Scientist: The target is a MarR family transcriptional regulator.

Target sequence: MEPKKEVLNHLLVVMFNQILNIEEKALKKGPYKNLTLGELHVIEAIGYDATLTMSTIATKLDVTVGTLTIAMNNLVKKGYVSRVRSETDRRVVLICLTDLGQEAFMHHSAFHKEMINFTLSVLNPEEGDVLIRALEKMTAYFNQKYLE

Starting binder sequence: SDEMPRRVARRAAEDILRLGERFYRLVDRFQRTRSRRERRRIREEVDDVHFQLFQYFALYFYLMEQIGEEGSEDARRIAALAKRISRRYNEVFQ

A model of the two together, with the target as the first chain:
């Protein structure tokens, strides 16, 4: 691997691990200490004010419904998520956030927004524009190659 | 409805005030402490409280924006506190 690509590969791995560590630290130091990062990502996938099926959420997270069921049971037990039956088809079980789940969603969203603002403050406008364009290209490539 | 965001913002403001008092007490204790080992331990607590404040400030202003009250007197008071804490932190630890 060329030296430049080796450095870039290292920086991407380091940044990713740093983001995960910061998210974990925020959970431990915040009001939702009984959540795991995985459970928080399920809350994020459900959405603030949405009502979704298990299969829709499982698709968004790229996991089986069986795998999702374990995390979902824990989130219901912890009081972050409610299950309701569809009014149009009582065989269909729908998922939504409780008030506590919405609080956790907002706390996570606010933290991410502020961390993005902080990160951008270390860049001048030209650097920010280049970074956005690069990330847009990489995201589109990743989605096309690995998720479709 | 603004009821839940407003309730959470009010709670966050209460936590901000409590953590702000703790922040100032810790910083004052750091400045009075001569032991290098104890100063390091106090500094770690300051940094923990400062990170918690960052989270609650982020939450508070996020919610106040959601309900259209980012310009309210309460929001201005919390913003002034955020600036004072930031200045105090930089003054002592930079």
């Amino acid at each position: 691997m060329e030296p430049k690509k080796e450095v870039l590969n290292h920086l991407l791995v380091v940044m990713f691990n740093q983001i995960l560590n910061i998210e974990e630290k925020a959970l431990k130091k915040g009001p939702y200490k009984n959540l795991t990062l995985g459970e928080l990502h399920v809350i994020e996938a459900i959405g603030y004010d949405a009502t979704l099926t298990m299969s829709t959420i499982a698709t968004k997270l790229d996991v089986t419904v069986g795998t999702l069921t374990i995390a979902m049971n824990n989130l219901v037990k912890k009081g972050y998520v409610s299950r309701v039956r569809s009014e149009t088809d009582r065989r269909v079980v729908l998922i939504c956030l409780t008030d506590l789940g919405q609080e956790a969603f907002m706390h996570h969203s606010a933290f991410h927004k502020e961390m993005i603002n902080f990160t951008l403050s270390v860049l001048n406008p030209e650097e920010g524009d280049v970074l956005i364009r690069a990330l847009e290209k990489m995201t589109a490539y990743f989605n096309q190659k690995y998720l479709e | 409805s603004d009821e839940m965001p407003r309730r959470v913002a009010r709670r966050a403001a209460e936590d901000i005030l409590r953590l702000g008092e703790r922040f100032y007490r810790l910083v004052d204790r750091f400045q009075r402490t001569r032991s290098r080992r104890e100063r390091r331990r106090i500094r770690e607590e300051v940094d923990d409280v400062h990170f918690q404040l960052f989270q609650y400030f982020a939450l508070y202003f996020y919610l106040m924006e959601q309900i259209g009250e980012e310009g309210s007197e309460d929001a201005r008071r919390i913003a002034a506190l955020a600036k004072r804490i930031s200045r105090r932190y930089n003054e002592v630890f930079q």

Colleague: All structures and binding effects here are model predictions, not experimental findings.

Scientist: The first mutant is V8→L/Q52→D/A58→D/G71→D. Binder V8, Q52 and A58 touch target E103, K29 and E114 respectively, while G71 sits in a loop without steady contact. My budget only covers predicted gains. Does it qualify?

Colleague: It doesn't; predicted binding goes down, with no reliable docking. An aspartate facing target E114 could be repelled, though the replacements can't be judged separately. The starting binder remains the working design.

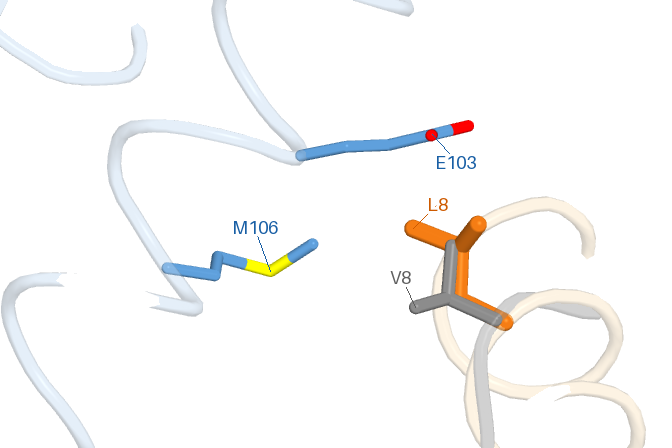
V8→L laid onto the earlier pose near target E103 and M106, with the old side chain gray, the new orange and target residues blue. Only one of the repeated predictions is pictured each time, with dashes for its possible hydrogen bonds; the description keeps to bonds found in a majority of the models.

Scientist: Next is V8→H/F51→Y/F54→Y/E65→D. Besides V8's contact, binder F51 lies against target K25, A26, K29 and F111, F54 against F111, E114 and M115, and E65 pairs with K113. What is the expected outcome?

Colleague: Probably diminished binding, and the placement is uncertain. Tyrosine hydroxyls may be costly to bury, and the shorter aspartate may struggle to reach target K113.

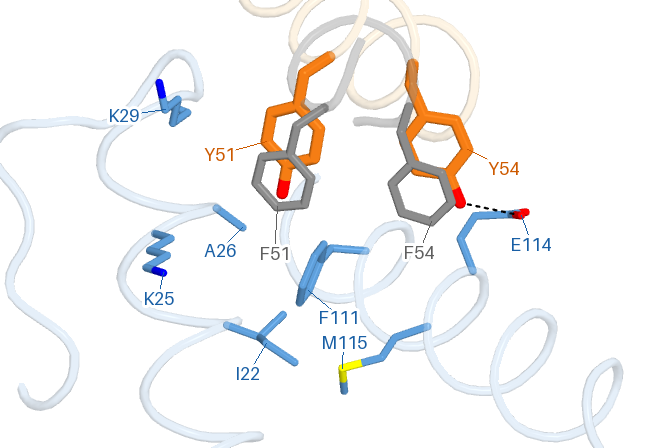
F51→Y and F54→Y with target residues including A26, K29, F111 and E114.

Scientist: Binder Q52, on the second helix, rests against target K29. Does Q52→L improve on the working design?

Colleague: Yes, predicted binding improves greatly, making this the working design. L52 only grazes target K29, G30 and P31. Binder Q55 gains a hydrogen bond to the target's A26 backbone and D48 settles against K29, although some contacts with target Q102 and H107 go. Leucine favors helices and needs no polar partner, so it may help seat its neighbors.

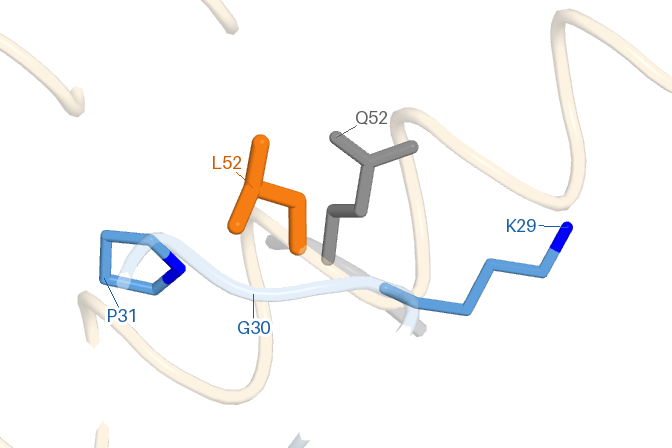
Q52→L beside target K29, G30 and P31.

Scientist: Binder V8, on the first helix, now touches target E103 and M106. Where does V8→F stand against the working design?

Colleague: About level in the predictions, so it isn't kept. F8 contacts target E103 but not M106, while binder M4 trades target D99 for Y48. The ring seems to fit without adding much.

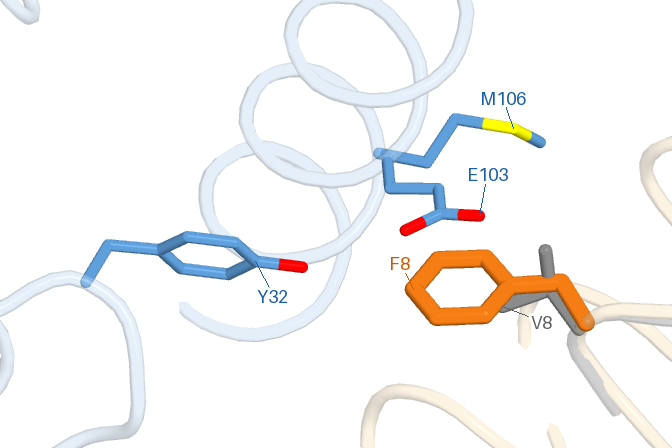
V8→F with target Y32, E103 and M106.

Scientist: Consider P5→V/D48→E/F51→H/L59→A. Binder P5 brushes target Y48, D48 forms a salt bridge with K29, F51 covers the A26 and F111 patch, and L59 meets M106 and A110. Will it bind worse?

Colleague: Yes, far worse by prediction, with no dependable pose. Histidine is smaller and more polar than phenylalanine and may cover that patch poorly, but the cause isn't isolated.

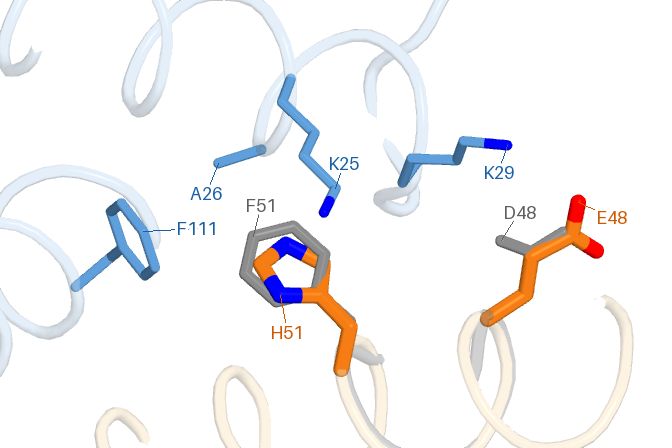
F51→H and D48→E laid onto the earlier pose near target K25, A26, K29 and F111.

Scientist: Now M4→F/V8→F/A12→R/Q66→K. Binder M4 touches target D99 and M106, and V8 touches E103 and M106. A12 and Q66 have no steady partners. Is this worth budgeting for?

Colleague: It is; predicted binding goes up, and this becomes the working design. F4 spreads over target D99, Q102, E103 and M106, and F8 meets E103 and M106. R12 skims target P31 and Y32, K66 reaches M106, and binder Y56 gains P31 and H107. Broader coverage plausibly helps. V8→F was neutral alone, so the gain probably involves the other replacements.

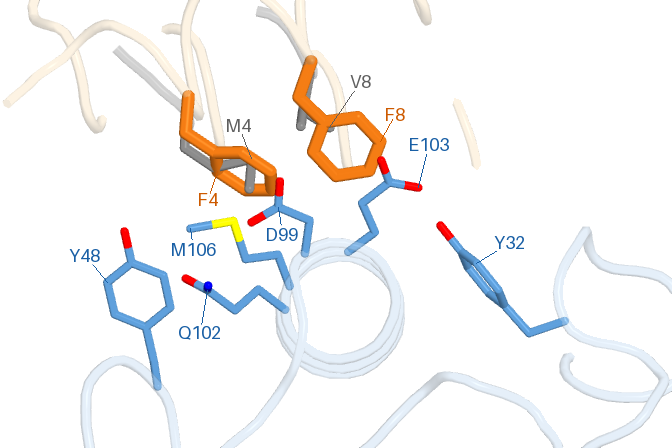
M4→F and V8→F with target residues including D99, Q102, E103 and M106.

Scientist: What should I expect from F8→V/Y56→T/Y62→V? Binder F8 contacts target E103 and M106, Y56 contacts P31 and H107, and Y62 contacts M106 and A110.

Colleague: Probably much weaker binding; the model can't place it reliably. Small, branched side chains cover less surface than rings and suit helices poorly. Valine served at binder position 8 earlier, which points more toward the lost tyrosines.

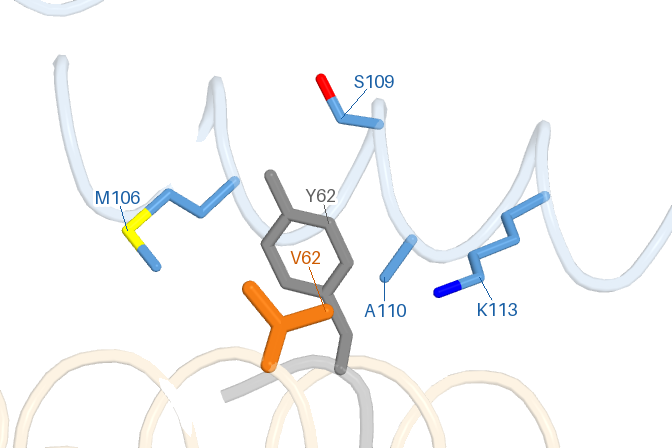
Y62→V with target M106, S109, A110 and K113.

Scientist: Binder L63 makes only slight contact with target M106. Is L63→A an improvement over the working design?

Colleague: No, predicted binding declines sharply and no trustworthy pose remains. That light contact hardly explains it. Leucine may support the binder's own fold or position its neighbors.

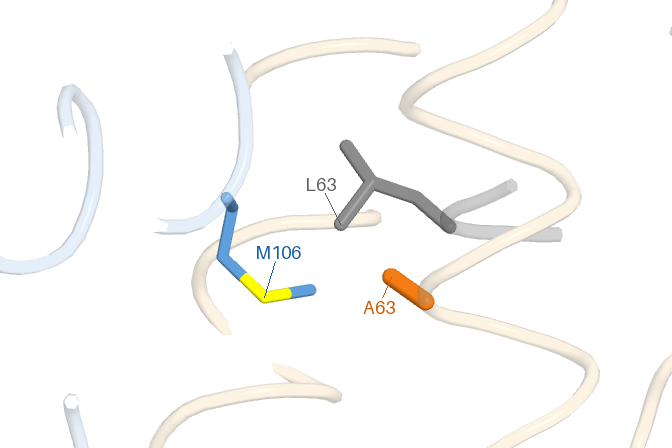
L63→A beside target M106.

Scientist: Take R11→Y/R12→K/F51→W. Binder R11 pairs with target E103, R12 lightly meets P31 and Y32, and F51 occupies the A26 and F111 patch. Where does this one stand?

Colleague: Far behind the working design in the predictions, without a settled pose. Tyrosine can't preserve the salt bridge, and tryptophan may be too bulky for the patch. Either could contribute.

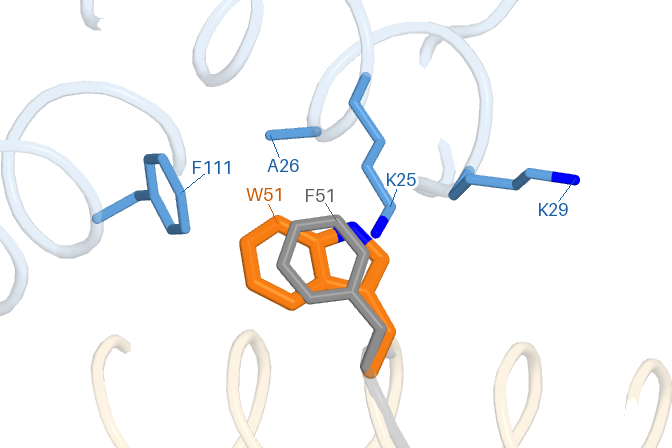
F51→W laid onto the earlier pose near target K25, A26, K29 and F111.

Scientist: Then F8→Y/F54→Y/Y56→E/L59→R. Binder F8 touches target E103 and M106, F54 touches F111, E114 and F118, Y56 touches P31 and H107, and L59 touches M106, H107 and A110. Does binding get worse?

Colleague: Yes, it is predicted to be much worse, with no convincing docking. Every replacement adds polarity, and burying charges against target P31 or A110 could be especially costly.

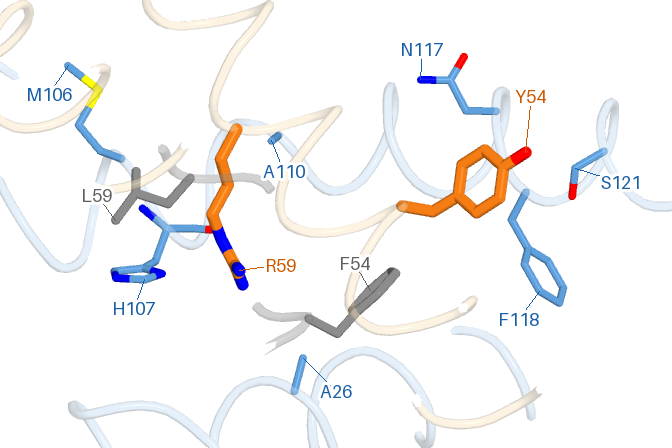
L59→R and F54→Y with target residues including M106, H107, A110 and F118.

Scientist: In F4→T/D48→E/E65→P, the old binder F4 covers target D99, Q102, E103 and M106, while D48 and E65 pair with K29 and K113. Does it qualify for my budget?

Colleague: It doesn't; computed binding falls steeply. T4 merely brushes target Y48, D99 and Q102. E48 keeps the salt bridge, but P65 has no steady contact. Losing the ring and putting proline in a helix are both plausible causes.

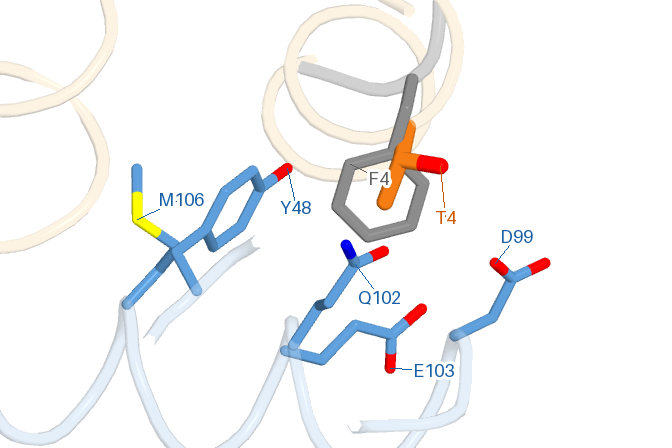
F4→T with target Y48, D99, Q102, E103 and M106.

Scientist: What is expected of R11→K/Q31→E/L59→A? Binder R11 pairs with target E103, Q31 has no steady contact, and L59 lies against M106, H107 and A110.

Colleague: Probably improved binding, so it becomes the working design. K11 keeps the salt bridge, E31 has no steady partner, and A59 just grazes target H107 and A110. Binder R7 gains a salt bridge with target D99, and R12 a hydrogen bond to H107. Alanine might let the helices settle differently, though it also appeared in a much weaker mutant and was never tried alone.

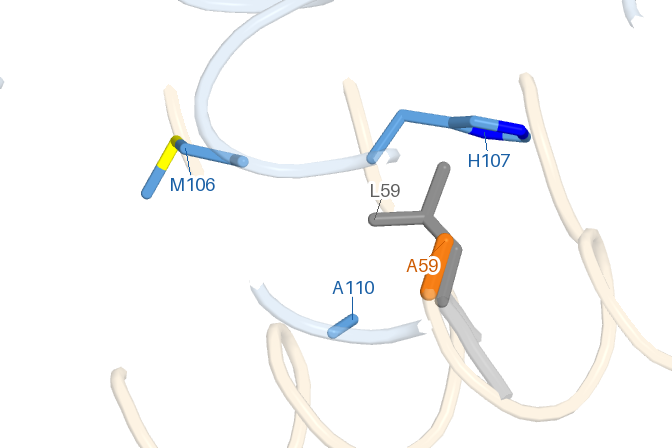
L59→A with target M106, H107 and A110.

Scientist: Next, R7→H/F8→A/K11→N/F54→M. Binder R7 and K11 pair with target D99 and E103, F8 touches E103, and F54 touches F111 and E114. Does it beat the working design?

Colleague: No, predicted binding drops heavily, and its position is unresolved. It gives up positive charges facing the target's acidic residues along with aromatic surface, and both losses may matter.

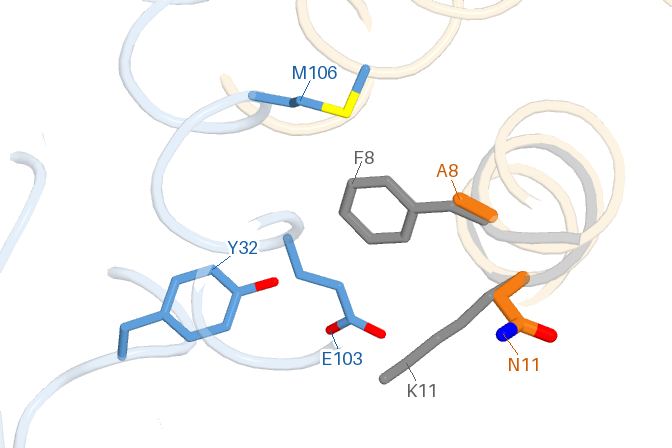
F8→A and K11→N laid onto the earlier pose near target Y32, E103 and M106.

Scientist: How does R7→I/R12→I/F54→Y/Q55→M compare? Binder R7 pairs with target D99, R12 hydrogen bonds to Y32 and H107, and F54 meets F111 and E114. Q55 rests on F111 and hydrogen bonds to H107 and the A26 backbone.

Colleague: It is predicted to fall far behind, with no reliable arrangement. Isoleucine and methionine can't reproduce those polar links, which may leave target groups unsatisfied.

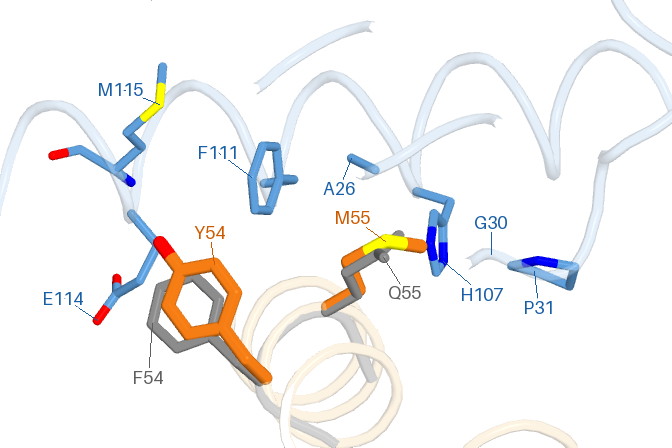
Q55→M and F54→Y laid onto the earlier pose near target residues including A26, H107, F111 and E114.

Scientist: And F8→Y/R12→Q/F51→Y/A58→K? Binder F8 touches target E103, R12 bonds to Y32 and H107, F51 covers the A26 and F111 patch, and A58 meets E114. Will it bind worse?

Colleague: Yes, far worse in the model, again without a credible pose. Lysine could complement target E114, but there may be little room, since the mutant with aspartate there also lost ground. The added hydroxyls and shorter Q12 are other suspects.

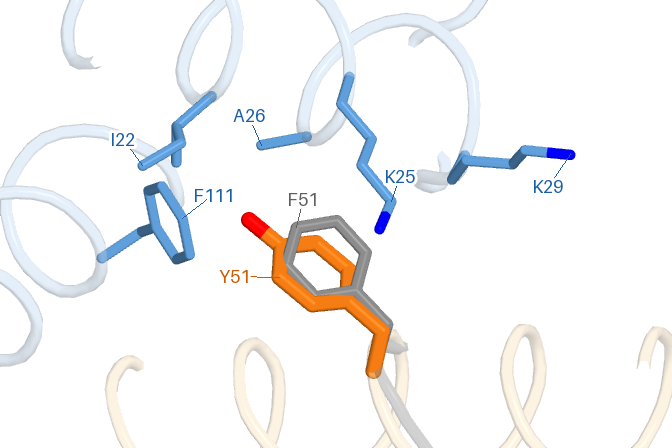
F51→Y laid onto the earlier pose near target I22, K25, A26, K29 and F111.

Scientist: Which design is best overall?

Colleague: The one carrying M4→F/V8→F/R11→K/A12→R/Q31→E/Q52→L/L59→A/Q66→K. Its predicted binding is far better than the start's, and its interface is modelled with confidence.

Final sequence: SDEFPRRFARKRAEDILRLGERFYRLVDRFERTRSRRERRRIREEVDDVHFLLFQYFAAYFYLMEKIGEEGSEDARRIAALAKRISRRYNEVFQ

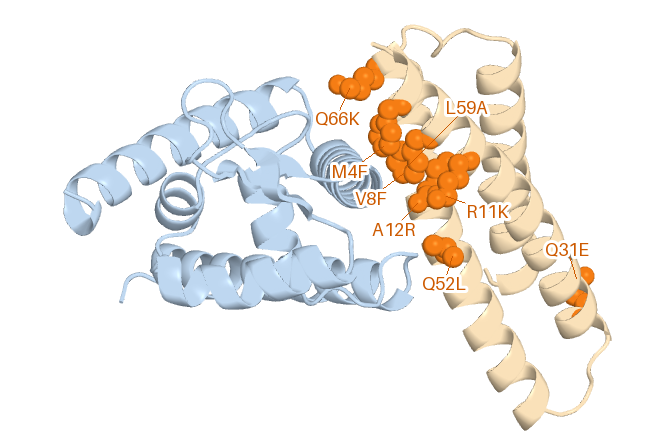
The final complex, with the target pale blue, the binder pale orange and side chains that differ from the start as orange spheres.

Scientist: So what does this target want from a binder?

Colleague: On the binder's first helix, the predictions favor a ring at position 4 over target Q102 and M106, positive charges at 7 and 11 facing D99 and E103, and arginine at 12 reaching Y32 and H107.

On the second, they favor an acid at 48 for target K29, phenylalanines at 51 and 54 around F111, glutamine at 55 for A26 and H107, and tyrosines at 56 and 62 against P31 and A110. Binder 58 is best left small, while 59 can be alanine. Leucines at 52 and 63 have the clearest support, each coming from a single replacement, despite their light contacts.

The predictions argue against shrinking binder L63. Less certainly, because these changes came in groups, they disfavor altering F51 or F54, losing the first helix's salt bridges, putting charges at 56, 58 or 59, and placing proline at 65.